# Fitting an antibody to a YabP/YqfC sporulation protein

The target is a YabP/YqfC family sporulation protein, or possibly one domain of it, from an unclassified Oscillospiraceae bacterium. The site lies mostly on strands, mixing hydrophobic and charged side chains.

Target sequence: MKHKISDSLRLPSDLTRGDMLVSVTGRHEIFVENYKGIIEYTDCRIMLSGKSGSVLLLGKGLSVVYYTGDEMKVEGTLDNICFLE

Starting antibody Fv: VH: QVQLVQSGAEVKKPGSSVKVSCKASGGTFSNYGASWVRQAPGQGLEWMGGILLILGVPNYAQKFQGRVTITADESTSTAYMELSSLRSEDTAVYYCARGLDLLHPHVFDVWGKGTTVTVSS VL: QSVLTQPPSVSAAPGQKVTISCSGSSSNDGDDGVSWYQQLPGTAPKLLIYDDDERPSGIPDRFSGSKSGTSATLGITGLQTGDEADYYCGTQGDNPNNIQVFGGGTKLTVL

Predicted starting complex, target first:
């Protein structure tokens, strides 16, 4: 009998806090989850607001490839990620 | 307080296009989202698309993909929606709306009064 | 595509309490806050509730919101004839093509 995925913990990692999640592949693909708004957007600085804090992406040639209301994919060369209150 | 001022009513023939403007007065679209929502007579609200002005890239509802163009001019705090290949089913009131705050760009606190577009032969 | 289901109509007498439901079709997600809009006849929609239960400034506390599971509820107490309107729920979608999703609307009649 195959193991059902329904037994796994299905709790969201951000249950009530709404923490932003940042996933980076190499230095060129950045995927942000649970963002709420955009504070700053240039080809070297992208600052996103979330429910519990902000995230600043620093790099070169940064651009948004696509976005939804709470997810964003950024491409370019990432130099730093700063998590801010 | 910010107000959204929309362009006036339009009467159009099938197959033509319409471009509706929405200017933020006493405020800005800036870091907020601007969205277009339409309402046909006797029908509900239908999101057509929107733009986060800081990004300059619009998103469109699937139903309108290929017929709608949403643009903005940050220097004049004005958003635009153009709908092409009009048909009688496009007769509706077209609203622009702006997000509540930086954490709620898609919660529409400020609405224009609407622009009536009538498509008739 | 996500669907928000509302009853097409509700009615109640002045002074009574009424509730309007809004159900999601696919997601048990409390992180996508539900908003409620009032549309009086001939007017633009007006925001009543956001983030499930928050009232913007100027909305009286007889309007309330709540959410349980995939269902959100707008409550109106002390019903007035001026509350006769269409009410829409809305939520954030998860796709570039549905960033905003509205329910079909509920017509409130005050008898």
């Amino acid at each position: 009998m195959k193991h059902k995925i329904s037994d796994s913990l299905r709790l969201p990692s951000d249950l009530t806090r709404g923490d932003m999640l940042v996933s980076v592949t190499g230095r060129h693909e950045i995927f942000v989850e649970n963002y709420k708004g955009i504070i700053e957007y240039t080809d070297c600085r992208i600052m996103l607001s979330g429910k519990s804090g902000s995230v600043l992406l620093l790099g070169k040639g940064l651009s948004v490839v696509y976005y939804t209301g709470d997810e964003m994919k950024v491409e370019g060369t990432l130099d730093n990620i700063c998590f801010l209150e | 307080q910010v107000q959204l001022v929309q362009s006036g009513a339009e009467v159009k023939k099938p197959g033509s296009s319409v471009k509706v403007s929405c200017k933020a007065s006493g405020g800005t679209f800036s870091n907020y989202g601007a969205s277009w929502v339409r309402q046909a007579p006797g029908q509900g609200l239908e999101w057509m698309g929107g733009i986060l002005l800081i990004l300059g890239v619009p998103n469109y509802a699937q139903k309108f993909q290929g017929r709608v163009t949403i643009t903005a001019d940050e220097s004049t705090s004005t958003a635009y929606m153009e709908l092409s290949s009009l048909r009688s089913e496009d007769t509706a009131v077209y609203y622009c709306a702006r997000g509540l705050d930086l954490l709620h760009p898609h919660v529409f606190d400020v609405w224009g009064k609407g622009t009536t577009v009538t498509v008739s032969s | 595509q996500s669907v928000l289901t509302q009853p097409p109509s509700v009615s109640a007498a002045p002074g009574q309490k009424v509730t309007i439901s809004c159900s999601g079709s696919s997601s048990n997600d409390g992180d996508d806050g539900v908003s409620w809009y009032q549309q009086l006849p001939g007017t633009a929609p007006k925001l009543l509730i956001y983030d499930d239960d928050e009232r913007p400034s100027g909305i009286p506390d007889r309007f309330s919101g709540s959410k349980s599971g995939t269902s959100a509820t707008l409550g109106i107490t002390g019903l007035q004839t001026g509350d006769e309107a269409d009410y829409y729920c809305g939520t954030q979608g998860d796709n570039p093509n549905n960033i905003q999703v509205f329910g079909g609307g509920t017509k409130l009649t005050v008898l």

Numbering is sequential along each chain. Antibody residues are marked heavy or light, and unmarked residues are the target's. Initially, CDR-H2 covers I38, Y41, V64 and Y67, CDR-H3 lies by K36, and CDR-L3 meets Y67, T68 and G69.

Every structure and outcome here is computed, and none is measured. Each variant is compared with its parent, the best design so far.

## Heavy N59→I, light Q92→T

What happens when two amides become branched side chains? Predicted binding is reduced. In the parent, heavy N59 hydrogen-bonds to the Y67 backbone and light Q92 touches G69. Isoleucine cannot make that bond, a possible cause, though the variant cannot be placed reliably.

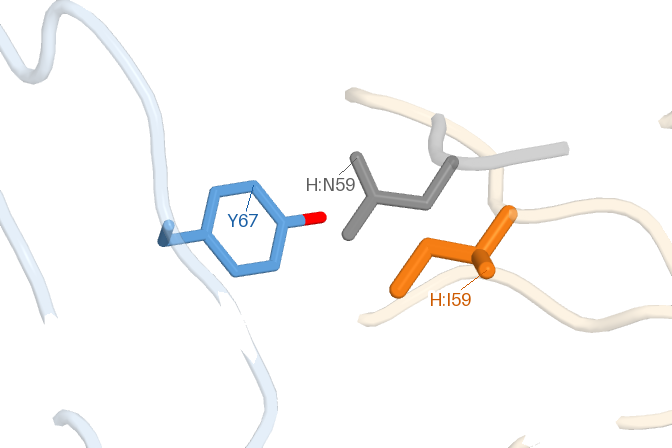
Heavy N59→I beside Y67, with the old side chain gray, the new one orange and the target blue. In every panel, a dashed line is a polar contact in that particular model; the discussion ignores those that don't recur across predictions.

## Heavy L55→F, heavy P58→G

How does CDR-H2 take an aromatic ring and a flexible glycine? Predicted binding is essentially unchanged. Heavy F55 keeps leucine's contacts with I38, Y41, V64 and Y67 and adds M72, while heavy 58 only grazes Y67 either way. The antibody shifts and heavy V57 loses its backbone hydrogen bond to Y67, perhaps offsetting the gain.

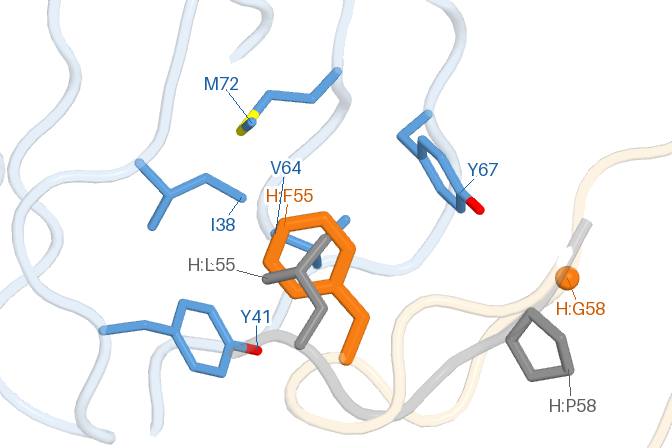
Heavy L55→F and heavy P58→G with I38, Y41, V64, Y67 and M72.

## Heavy L55→F, heavy G99→S, light G30→D

What if the ring accompanies two glycine replacements? The modelled interface holds about level. Neither glycine position contacts the target steadily, before or after. Heavy F55 again reaches M72, and heavy V57 again loses its bond to Y67.

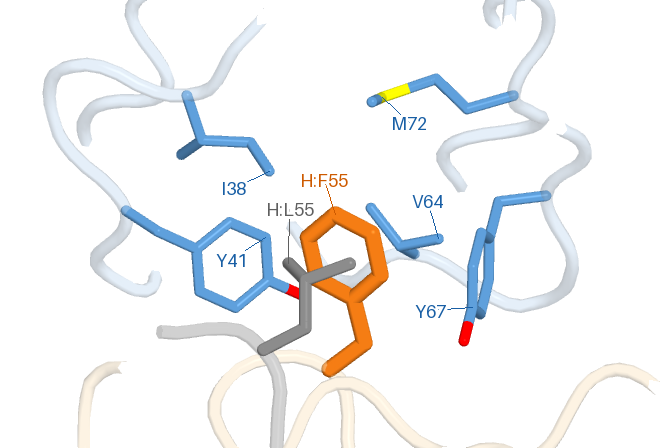
Heavy L55→F among I38, Y41, V64, Y67 and M72.

## Heavy L55→F, heavy L103→E

And the ring with an acid in CDR-H3? Predicted binding stays about the same, and the starting design remains the parent. Heavy L103 lies against K36 and S49, whereas glutamate meets I39 and bonds backbone to backbone with I38, forming no salt bridge. CDR-H2 repeats its earlier trade.

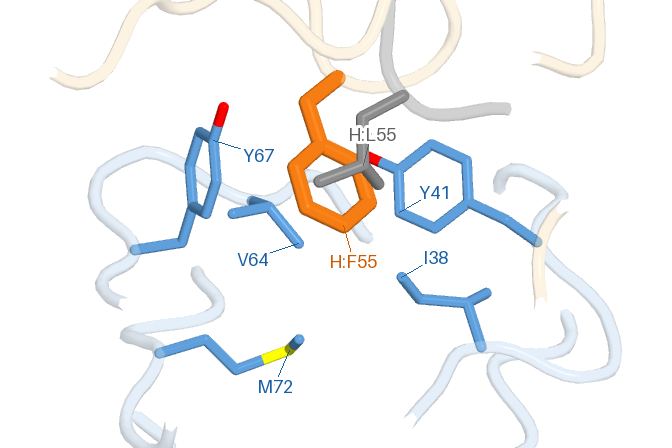
Heavy L55→F with I38, Y41, V64, Y67 and M72.

## Heavy L52→I, heavy L55→F, heavy G99→S

What does an isoleucine do alongside the ring and serine? The modelled interface improves, making this the parent. The antibody shifts: heavy I52 keeps the Y67 contact and adds a backbone hydrogen bond, heavy F55 reaches M72, and light D31 meets K51. Heavy S99 has no steady contact. The earlier ties suggest that isoleucine contributes, but no variant isolates it.

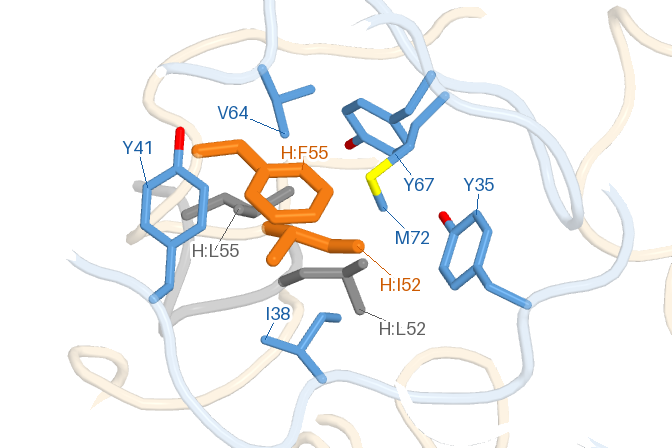
Heavy L52→I and heavy L55→F with I38, Y41, Y67 and M72.

## Heavy F55→N, light D29→S

Can small polar residues replace a ring and an acid? This variant is expected to be a much weaker binder, and its placement is uncertain. Asparagine probably suits the hydrophobic patch under heavy F55 poorly, and serine cannot keep light D29's salt bridge to R17.

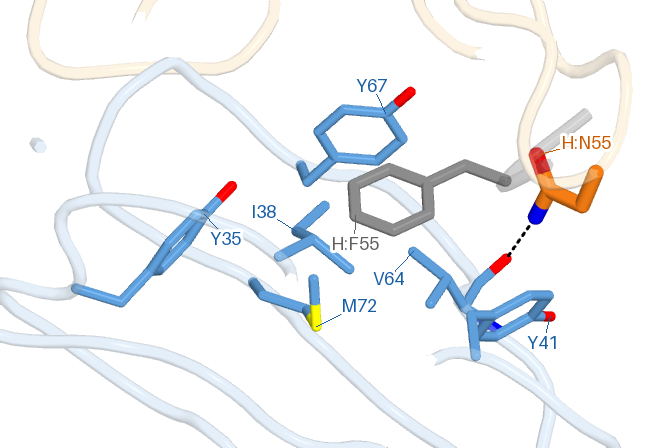
Heavy F55→N among I38, Y41, V64, Y67 and M72.

## Heavy V57→T, heavy L103→R

How do a hydroxyl and a positive charge fare? Predicted binding is sharply reduced, with no dependable structure. The parent's heavy V57 rests on Y67 and heavy L103 on I39. Polarity may disturb these contacts, and nearby K36 and K51 could repel arginine.

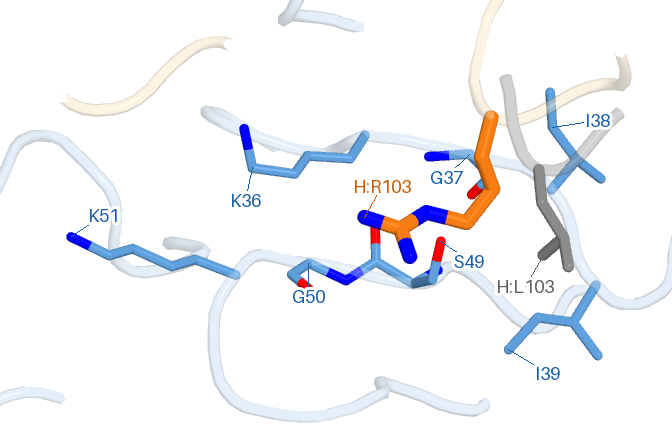
Heavy L103→R, overlaid on the parent's pose, near K36, I39 and K51.

## Heavy I51→M, heavy F55→K

What about two long, flexible side chains? The modelled interface deteriorates badly, leaving the new contacts unknown. Heavy I51 only brushes Y67, so the likelier cause is lysine's charge on the hydrophobic patch that heavy F55 covers.

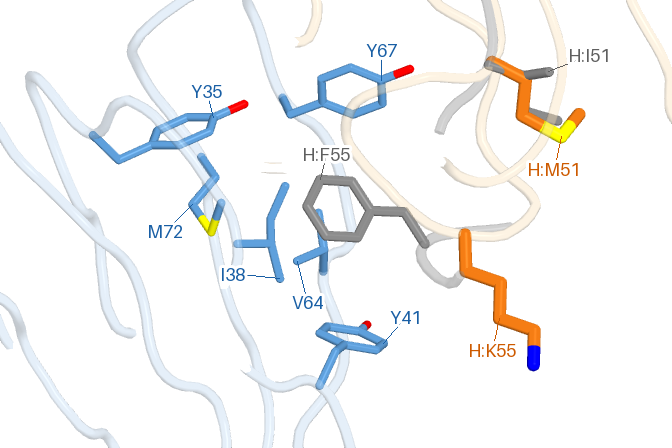
Heavy I51→M and heavy F55→K, overlaid on the parent's pose, near I38, Y67 and M72.

## Heavy L102→Y, light D29→Q, light D31→I

What follows from adding a ring and removing two acids? Together they are expected to hurt. Heavy Y102 keeps leucine's backbone bond and contact with I38 and gains I39, which heavy L103 loses. Both light positions disengage, giving up salt bridges to R17 and K51, which plausibly explains the decline.

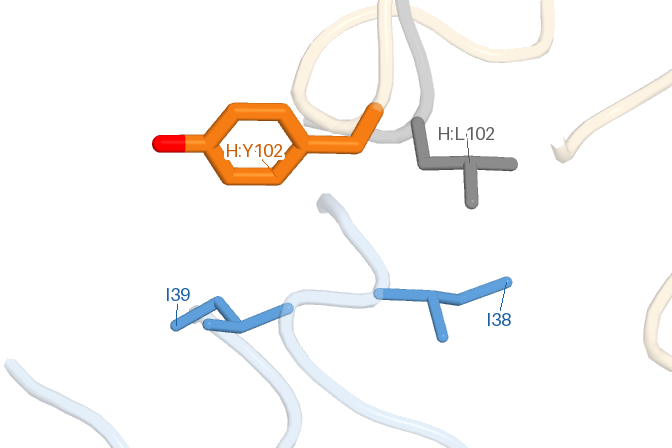
Heavy L102→Y beside I38 and I39.

## Heavy V57→A, heavy L102→F

Suppose one hydrophobic residue shrinks and another grows? Predicted binding is greatly reduced, and no reliable arrangement emerges. Alanine offers Y67 less surface than valine, while phenylalanine might disturb the backbone pairing of heavy 102 with I38.

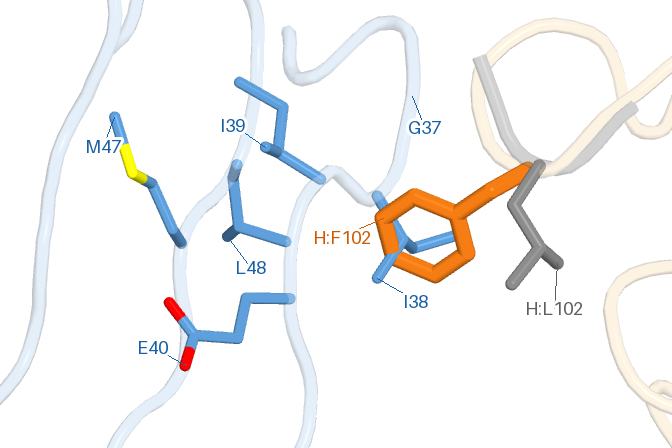
Heavy L102→F, overlaid on the parent's pose, near I38, I39 and M47.

## Heavy L102→W, heavy P105→G, light D29→N

How do added bulk, a looser loop and a neutralized acid combine? The variant is expected to bind far more weakly, in an uncertain position. Tryptophan may crowd I38, glycine removes the proline ring lying against G37 and I38, and asparagine lacks the charge that pairs with R17.

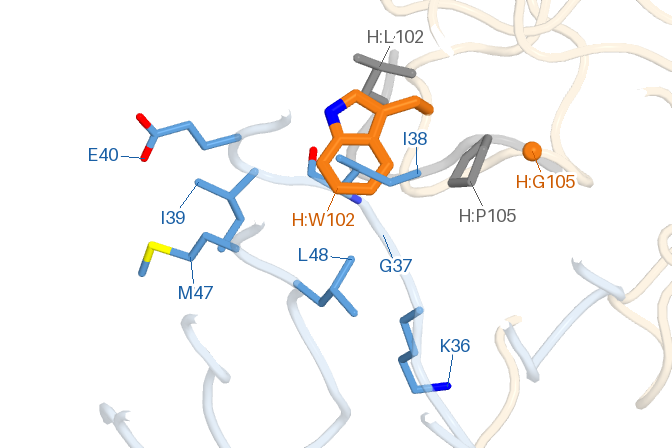
Heavy L102→W and heavy P105→G, overlaid on the parent's pose, near G37, I38 and I39.

## Heavy I54→L, heavy L102→Y

What if tyrosine comes with a change of branching in CDR-H2? The modelled interface deteriorates severely and cannot be resolved. In the parent, heavy I54 touches Y41 and heavy L102 touches I38. Tyrosine appears in a milder loss above, which casts suspicion on heavy L54 without proving it responsible.

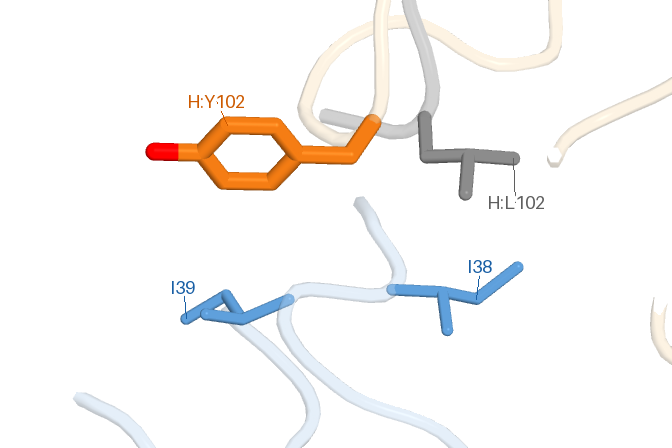
Heavy L102→Y with I38 and I39.

## Light G33→D

Does another acid in CDR-L1 matter? Predicted binding is improved, and this variant becomes the parent. Glycine has no steady contact, whereas aspartate just reaches K36; light Q92 meanwhile leaves G69. Attraction to the lysine is a reasonable inference, though the contact is slight.

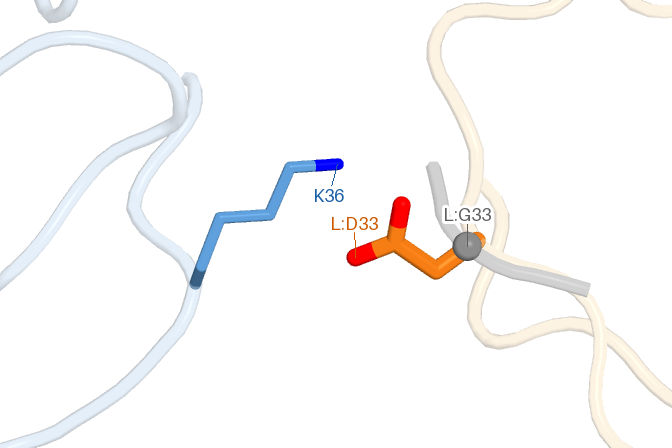
Light G33→D beside K36.

## Heavy F55→I

Can an aliphatic side chain stand in for the ring? The mutation is expected to hurt. Isoleucine retains I38, Y41, V64 and Y67 but misses M72, and light D31 loses its salt bridge to K51. In this parent, reach and shape seem to matter beyond hydrophobicity.

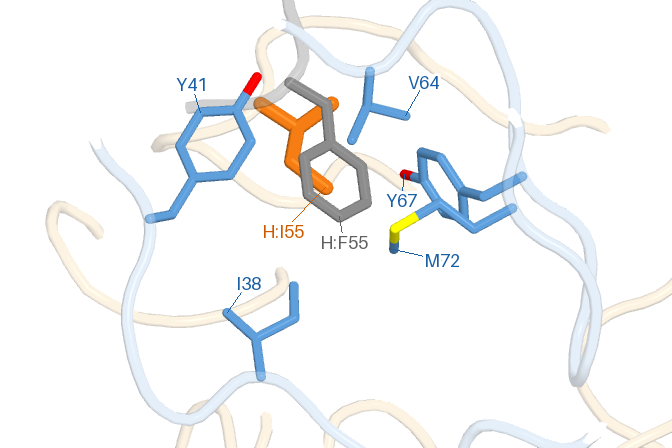
Heavy F55→I among I38, Y41, V64, Y67 and M72.

## Heavy I54→L, heavy F55→D

What do leucine and aspartate do side by side? Predicted binding falls steeply, with no trustworthy placement. Burying an acid where heavy F55 covers I38, V64 and M72 is probably costly, and heavy L54 may also fit Y41 differently.

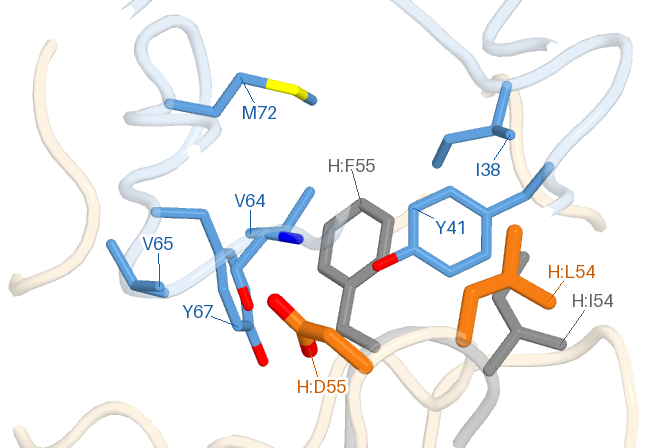
Heavy I54→L and heavy F55→D, overlaid on the parent's pose, near I38, Y41 and M72.

## Heavy V57→I, light P96→S

What comes of lengthening a valine and replacing a proline? The modelled interface improves, and both mutations pass into the parent. Where valine touches only Y67, heavy I57 also reaches V64 and V65 and makes a backbone hydrogen bond to Y67. Light 96 loses a faint contact with T68. Fuller coverage of the strand is the likelier explanation, though neither mutation is tested alone.

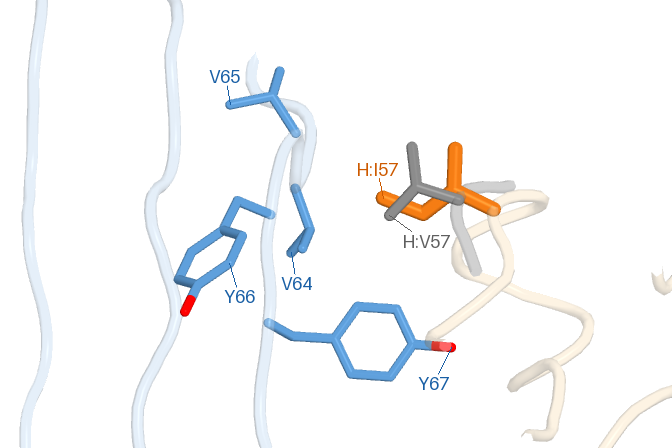
Heavy V57→I along V64, V65, Y66 and Y67.

## Heavy I52→L, heavy I57→V, light D32→N

What if two reversions accompany the removal of an acid near D70? The result is expected to be a much weaker binder. Light N32 escapes the like-charge pairing and skims K36, while heavy L52 keeps its Y67 contacts. Heavy V57 gives up V64 and V65, the clearest loss, though it may not explain so large a drop.

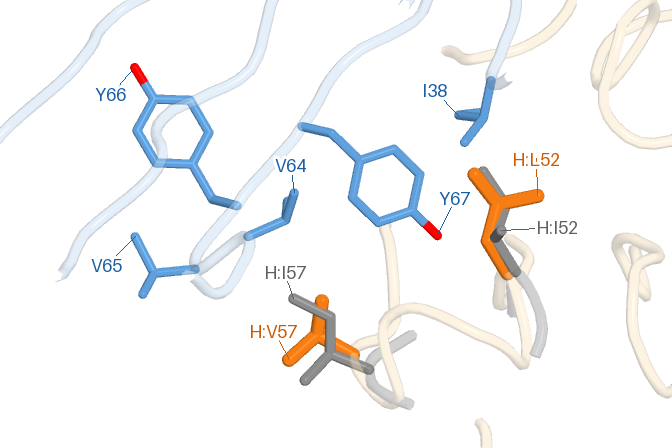
Heavy I52→L and heavy I57→V with I38, V64, V65 and Y67.

## Heavy I54→L, light G30→R, light D31→Y

How does leucine fare with arginine and tyrosine in CDR-L1? Predicted binding is strongly reduced. Heavy L54 still meets Y41, and light 30 still lacks a steady contact. Light Y31 loses aspartate's backbone bond to K36 and salt bridge to K51, although light D32 picks up that lysine. A less acidic loop may suit this basic edge poorly.

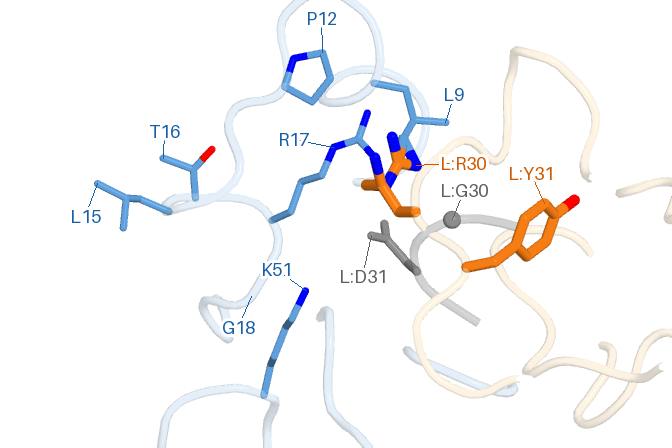
Light G30→R and light D31→Y near T16, R17, G18 and K51.

## The resulting design

The best design carries heavy L52→I, L55→F, V57→I and G99→S, with light G33→D and P96→S. Its interface is modelled confidently, and predicted binding is much improved over the start.

Final sequence: VH: QVQLVQSGAEVKKPGSSVKVSCKASGGTFSNYGASWVRQAPGQGLEWMGGIILIFGIPNYAQKFQGRVTITADESTSTAYMELSSLRSEDTAVYYCARSLDLLHPHVFDVWGKGTTVTVSS VL: QSVLTQPPSVSAAPGQKVTISCSGSSSNDGDDDVSWYQQLPGTAPKLLIYDDDERPSGIPDRFSGSKSGTSATLGITGLQTGDEADYYCGTQGDNSNNIQVFGGGTKLTVL

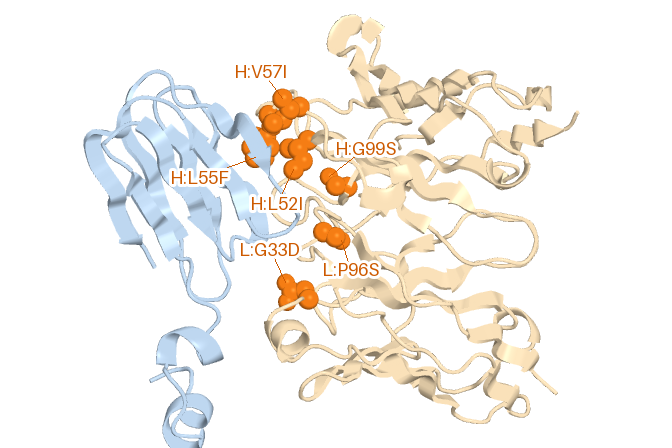
The final complex, with the target pale blue, the antibody pale orange and the mutated side chains as orange spheres.

## What this target wants

The predictions favor a hydrophobic CDR-H2: phenylalanine at heavy 55 spanning I38, Y41, V64, Y67 and M72, with isoleucines at heavy 52, 54 and 57 around it. Heavy N59 supplies a hydrogen bond to the Y67 backbone. In CDR-H3, they favor keeping heavy L102, whose backbone pairs with I38, while heavy 103 accepts leucine or, in an early variant, glutamate. In CDR-L1 they favor aspartates at light 31 and 33, near K51 and K36.

The clearest thing to avoid is a polar or charged residue at heavy 55. Predicted binding also falls with aromatics at heavy 102, leucine at heavy 54, smaller or polar residues at heavy 57, arginine at heavy 103 and fewer acids in CDR-L1, though each of these is seen only alongside other mutations.